# Mutating a nanobody against a HepT-like protein

The target was a HepT-like ribonuclease domain-containing protein.

Target sequence: MRGGDPGLYIELMAKAARDAIIFVEGLSDQDFLIDEKTQHAVSMCLIVIGENAKRLFAVAPDAMRGHDDIPWISMARMRDRIAHGYEDLHMGVIWKTVRDDLPPLVKALETMLLSYPDPESSTHDRA

Starting nanobody, numbered sequentially rather than by an antibody scheme: QVQLVESGGGLVQAGGSLRLSCAASGYISGISAMGWYRQAPGKERELVAGISSSGDSTYYADSVKGRFTISRDNAKNTVYLQMNSLKPEDTAVYYCAARLRGSFRKTYWGQGTQVTVSS

This is the structural model for those sequences.
Amino acid sequence: MRGGDPGLYIELMAKAARDAIIFVEGLSDQDFLIDEKTQHAVSMCLIVIGENAKRLFAVAPDAMRGHDDIPWISMARMRDRIAHGYEDLHMGVIWKTVRDDLPPLVKALETMLLSYPDPESSTHDRA
Amino acid sequence: QVQLVESGGGLVQAGGSLRLSCAASGYISGISAMGWYRQAPGKERELVAGISSSGDSTYYADSVKGRFTISRDNAKNTVYLQMNSLKPEDTAVYYCAARLRGSFRKTYWGQGTQVTVSS
């Protein structure tokens, strides 16, 4: 692990997941299916999540083995589906992902981030 | 700013139990997760147990699984570590820590509480 920042990648995933949950707050599935602006915003969040899962795998695959409750492969596959086949993707699949899969993902990522403290940041922050 | 105050450390015989408490104050609404770390003399600080702010996600190091339980009382903004079946190798300074949501992975630390397990 020489060229990556696993903690940053996990933080970016958690932020994007929280944003997607916020973006659909208050919507029904019917509201979402006709809301192209929100569909695009949420889809970009899912791309960010999946891309950073791929980056984490490339630099710290051992860290991911301790967190099998996180669907690493599914997130990377969803990013690929959005990036390479968005026009064929049913928005009901995106909706289900955001409503059902992202809330537990956020909690798991927040707990995982405890494994990446920066002891030097506490000294630096005091200055 | 987040302040963390640990309590509950002490001396205990092997096989015994202790419960550590960590009370959080200050900007607690931004806390995403809290955990307990330990550092024995000459060793690196290690994560022992962690819990998300909702309480729905937990983590335990392999060395403590089945013996330690982390829990959270959100009304008191306090995280607990119940340590059962203690072994001499659990001897360390135990630190409570908190991470803020979206703060560039900034971690706030308590001052630590000594746990000593005698044989």

All structures and binding outcomes here are computed predictions, not experimental measurements.

## Trial 1: G50D and R105K

With G50D and R105K, computed binding fell sharply. The nanobody's Gly50, in CDR2, had grazed the target's Thr111 and Leu114, while Arg105, in CDR3, had paired with target Asp5 and packed against Gly7 and Leu8. The variant could not be placed reliably, so the cause was uncertain, though a carboxylate may fit poorly beside a leucine.

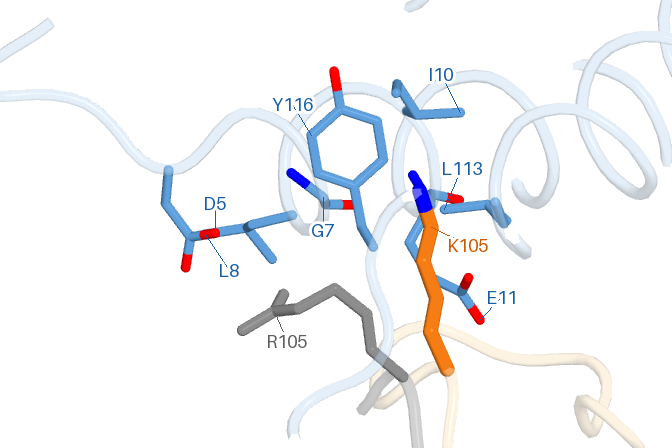
R105K laid onto the earlier pose, with the old side chain gray, the new one orange and target residues, including Asp5, Gly7 and Leu8, blue. The close-ups each come from a single predicted structure, whose polar contacts are dashed; a bond that most other predictions lack is treated as absent in the text.

## Trial 2: T58A and R99F

T58A with R99F was predicted to be neutral and was not kept. In CDR3, Arg99 had formed a salt bridge with target Glu11, hydrogen-bonded to the Tyr116 backbone and packed against Leu113. Phe99 gave up the polar bonds but lay against Leu113, Leu114 and Pro117, suggesting that nonpolar packing could compensate. Ala58 lost only a faint contact with target Thr111.

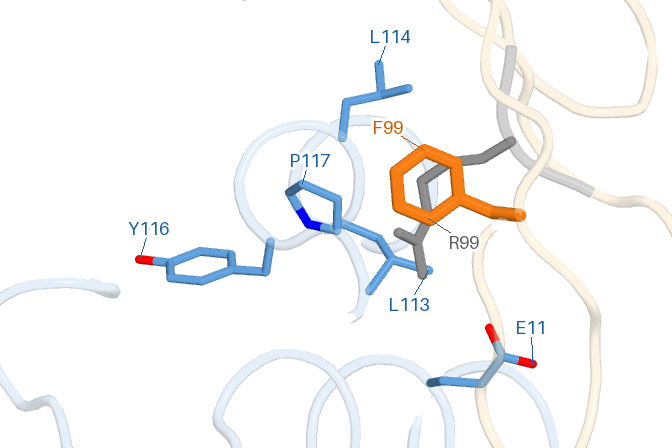
R99F near target Glu11, Leu113, Leu114 and Pro117.

## Trial 3: S57I and K106W

S57I and K106W left the nanobody far less likely to bind, by the model, and no dependable pose emerged. Ser57, in CDR2, had hydrogen-bonded to target Thr111 through both backbone and side chain, and isoleucine lacks the hydroxyl. Binder Lys106 had made no lasting contact, but a bulky tryptophan there could also have been responsible.

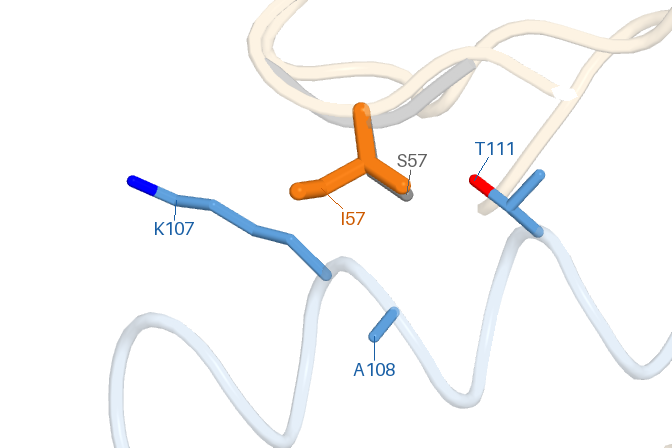
S57I laid onto the earlier pose, near target Lys107, Ala108 and Thr111.

## Trial 4: S54D and S57N

Computed binding went up with S54D and S57N, making this the best design so far. In CDR2, Ser54 had only rested against target Lys107, whereas Asp54 added a salt bridge to it. The longer Asn57 hydrogen-bonded to target Asp69 as well as Thr111, and packed against Lys107 and Ala108. Binder Tyr59 also reached target His67. Either mutation could have supplied the gain.

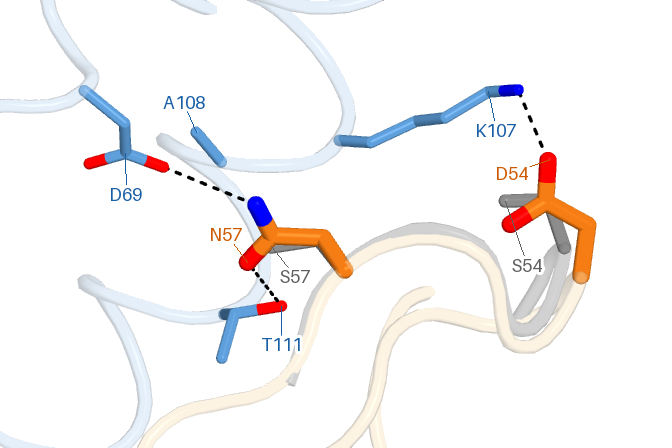
S57N and S54D with target Asp69, Lys107, Ala108 and Thr111.

## Trial 5: R99G and G102S

The pair R99G and G102S was predicted to be deleterious. Gly99 lost the arginine's contacts with target Glu11, Leu113 and Tyr116 and merely brushed Leu114, while Ser102, like the glycine before it, hardly reached Glu11. Binder Arg101 also lost its salt bridge to target Glu110. Emptying position 99 without replacing its packing was a plausible cause.

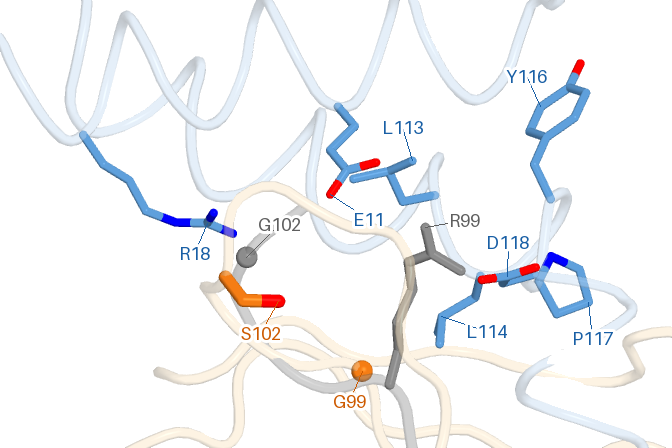
R99G and G102S near target Glu11, Arg18, Leu113 and Leu114.

## Trial 6: Y59F and R105K

Y59F and R105K left computed binding about level, and neither was retained. Phe59 packed against target His67 as the tyrosine had. Lys105 kept the salt bridge to target Asp5 but lost the arginine's packing on Leu8 and Glu11. Since R105K was tolerated here, G50D became the likelier cause of the drop in trial 1.

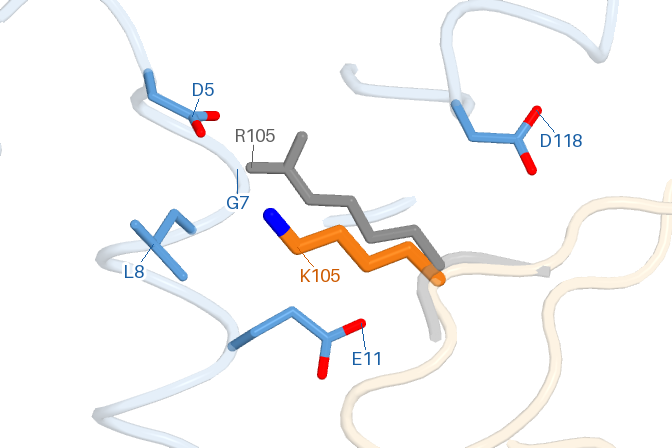
R105K with target Asp5, Leu8 and Glu11.

## Trial 7: D54K, R99K and T107F

By the model, D54K, R99K and T107F together made the nanobody less likely to bind. Lys54 lost the aspartate's contact with target Lys107, as might be expected between like charges. Lys99 still paired with target Glu11 and touched Leu113, but lacked the bond to the Tyr116 backbone. In CDR3, Phe107 turned marginal contacts into packing on target Leu114, Tyr116 and Pro117, which apparently did not offset the losses.

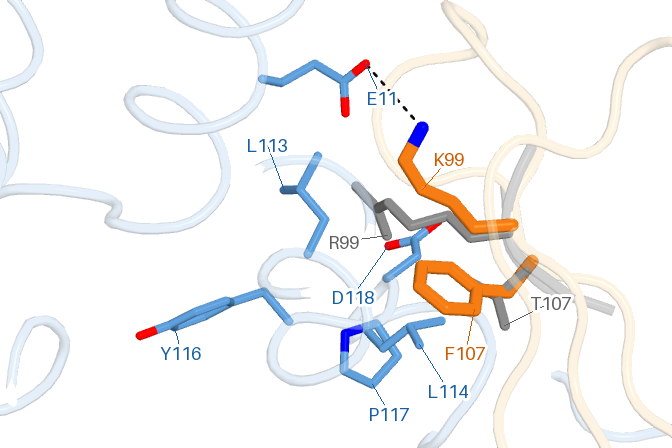
R99K and T107F near target Glu11, Leu113, Leu114, Tyr116 and Pro117.

## Trial 8: M34F and G50L

M34F and G50L were predicted to be strongly deleterious, leaving no trustworthy pose. Binder Met34, in CDR1, and Gly50 had both been in faint contact with target Leu114. Nonpolar replacements might seem suited to that neighbor, but there may have been no room for them.

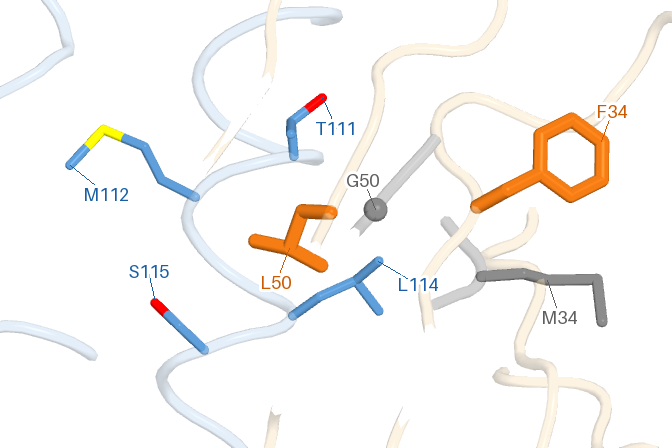
G50L and M34F near target Thr111, Leu114 and Ser115.

## Trial 9: G50R, R99Q and R101Y

After G50R, R99Q and R101Y, computed binding dropped steeply and the complex could not be modelled with confidence. The mutations removed the charges that had paired binder Arg99 with target Glu11 and binder Arg101 with target Glu110. They also put a long side chain at position 50, and these effects could not be separated.

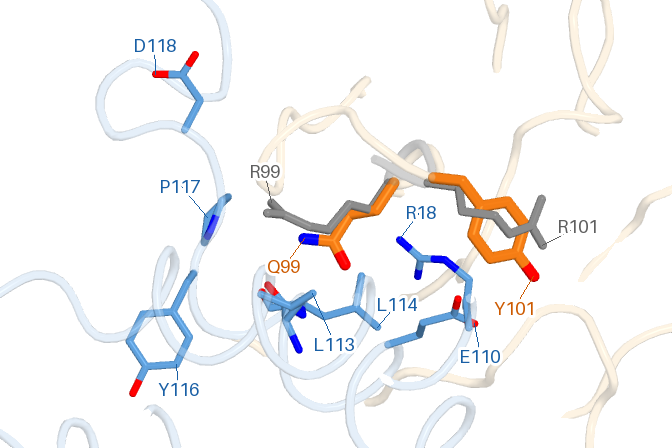
R99Q and R101Y laid onto the earlier pose, near target Arg18, Glu110 and Leu113.

## Trial 10: S32R and G102E

The predicted effect of S32R and G102E was neutral, so both were dropped. Glu102 packed against target Ala14 and formed a salt bridge with Arg18, which the glycine had scarcely reached. Arg32, in CDR1, kept the serine's packing on target Glu110 but brought a positive charge near Arg18, and binder Arg101 stopped packing there. Gains and losses may have cancelled.

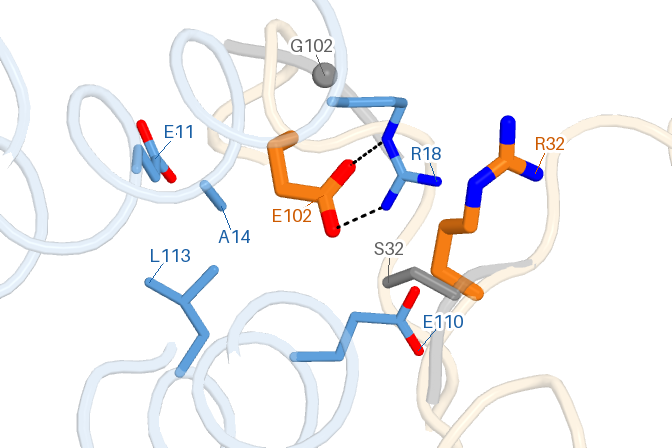
G102E and S32R with target Ala14, Arg18 and Glu110.

## Trial 11: S32N, G35R and G50N

A nanobody carrying S32N, G35R and G50N was much less likely to bind, by the model, and had no reliable pose. Ser32 had packed against target Glu110, while Gly35, in CDR1, and Gly50 had skimmed Leu114. Every replacement of Gly50 so far had ended this way, suggesting a tight space, although each came with other mutations.

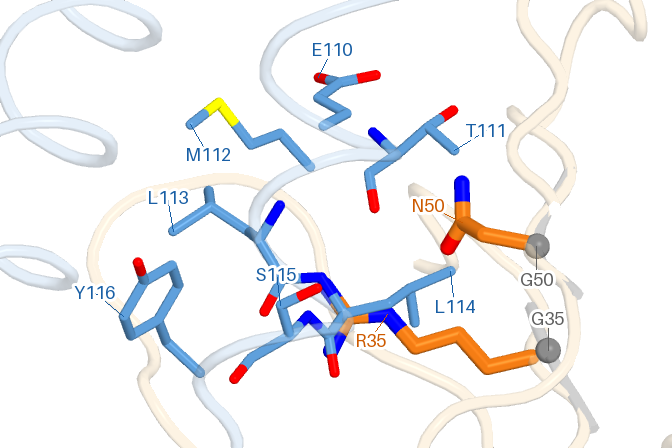
G35R and G50N laid onto the earlier pose, near target Thr111, Leu114 and Ser115.

## Trial 12: R99L and S103I

R99L with S103I was predicted to be beneficial and became the best design so far. Leu99 kept the packing on target Leu113 while giving up the arginine's bonds to Glu11 and Tyr116. Ile103, in CDR3, packed against target Leu8, where the serine had only grazed Glu11. Binder Arg105 left Leu8 and gained hydrogen bonds to the target backbone at Tyr116 and Asp118. As in trial 2, the salt bridge from position 99 seemed dispensable when nonpolar packing remained.

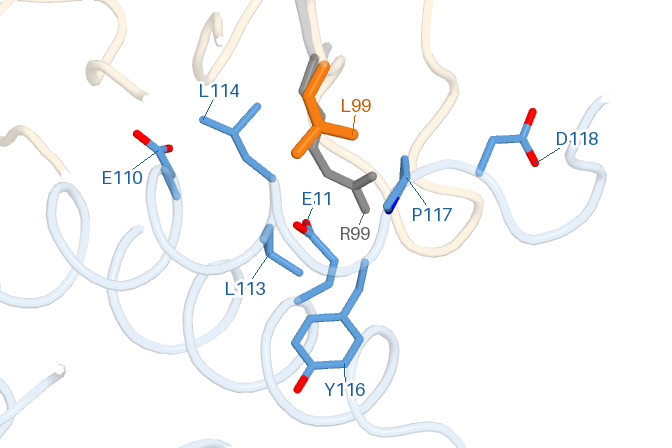
R99L near target Glu11, Leu113 and Tyr116.

## Trial 13: N57E and R101K

Computed binding went down with N57E and R101K. Glu57 lost the asparagine's hydrogen bonds to target Asp69 and Thr111 and set a negative charge beside Asp69. Lys101 stayed against the positive target Arg18 but lost the arginine's salt bridge to Glu110. Both changes looked electrostatically unfavorable, and either could explain the decline.

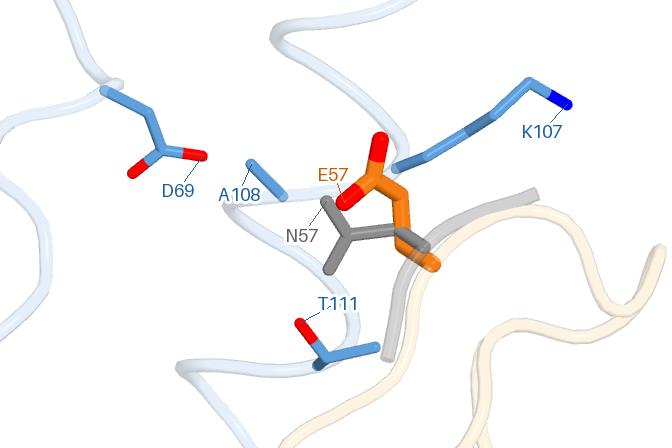
N57E with target Asp69, Lys107 and Thr111.

## Trial 14: S32A, D56I and R105Y

S32A, D56I and R105Y made the nanobody more likely to bind, by the model, and all were carried forward. The pose shifted. Arg105 had contacted target Asp5, Gly7, Tyr116 and Asp118. Tyr105 instead lay against the helical residues Glu11, Ala14, Glu110 and Leu113, hydrogen-bonding to Arg18 and Glu110 and, through its backbone, to Glu11. A ring with a polar tip plausibly suited this partly nonpolar, partly charged patch.

Ala32 still packed on target Glu110, while Ile56, in CDR2, made no persistent contact. Target Lys107 lost its salt bridges to binder positions 54 and 56 but gained a hydrogen bond from Ser53. Tyr105 was the most evident source of the improvement, though it was not tested alone.

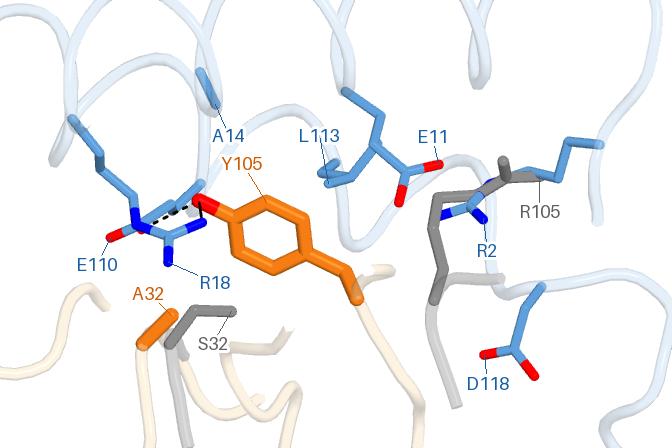
R105Y and S32A with target Glu11, Ala14, Arg18, Glu110 and Leu113.

## Trial 15: S52V and Y105R

With S52V and Y105R came a large fall in computed binding and another shift in pose. Arg105 returned to target Asp5, Gly7, Tyr116 and Asp118, giving up the tyrosine's contacts with Ala14, Arg18, Glu110 and Leu113. In CDR2, Val52 packed against target Lys107, Glu110 and Thr111, where the serine had made little contact. The result supported a role for Tyr105, but the valine could also have displaced the nanobody.

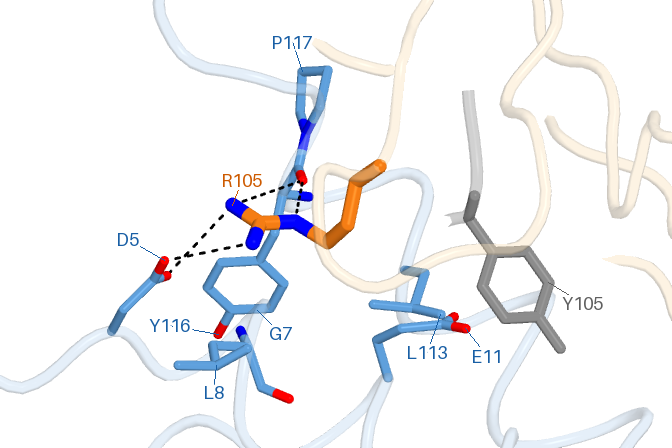
Y105R with target Asp5, Gly7, Glu11 and Tyr116.

## Trial 16: N57W, L99K and K106E

The combination of N57W, L99K and K106E was predicted to be highly deleterious. Trp57 packed on target Lys107, Ala108 and Thr111 but lost the hydrogen bond to Asp69. Lys99 traded packing on target Glu110 for Leu114 and a bond to the Tyr116 backbone. Glu106 lost the salt bridge that the lysine had by then formed with target Asp118. The pose shifted, and binder Tyr105 left target Glu11 and bonded to Asp5. No single mutation could be blamed.

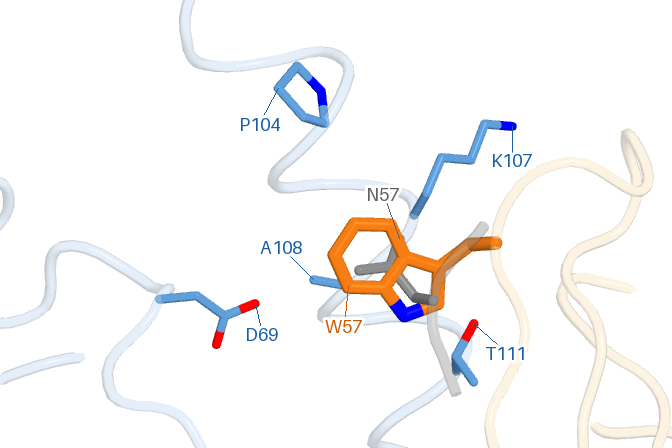
N57W near target Asp69, Lys107, Ala108 and Thr111.

## The final design

The best design overall came from trial 14 and carried S32A, S54D, D56I, S57N, R99L, S103I and R105Y. Its computed binding was far above that of the starting nanobody, and its interface was modelled with confidence.

Final sequence: QVQLVESGGGLVQAGGSLRLSCAASGYISGIAAMGWYRQAPGKERELVAGISSDGINTYYADSVKGRFTISRDNAKNTVYLQMNSLKPEDTAVYYCAALLRGIFYKTYWGQGTQVTVSS

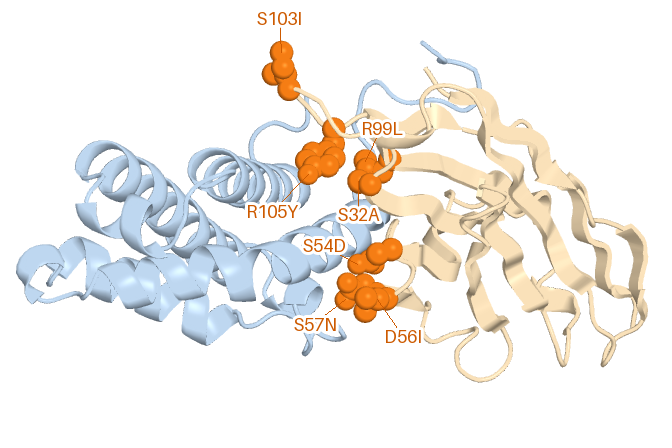
The final complex, with the target pale blue, the nanobody pale orange and side chains that differ from the start as orange spheres.

## What the predictions favored

The interface centered on the target's helical stretch from Lys107 to Ser115, together with Glu11, Ala14 and Arg18. Because mutations came in groups, the preferences at single positions remain inferences.

In CDR3, the predictions favored tyrosine at 105 for both packing and hydrogen bonds, and a nonpolar leucine at 99 against target Leu113. Arg101 and Lys106 supplied positive partners for target Glu110 and Asp118. In CDR2, they favored a neutral hydrogen-bonding asparagine at 57 beside target Asp69, with Ser53 and Asp54 against Lys107, although the Asp54 salt bridge did not persist. Binder Ala33, Tyr37 and Leu47 held target Leu114, Tyr59 met His67, and Thr107 and Trp109 covered the loop around Pro117.

The predictions argued against enlarging binder Gly50, and more tentatively Met34 or Gly35, all close to target Leu114. They also disfavored glycine or lysine at 99, acidic or bulky nonpolar residues at 57, and charges that match the target's own, as with binder Lys54 beside Lys107 or binder Glu106 beside Asp118.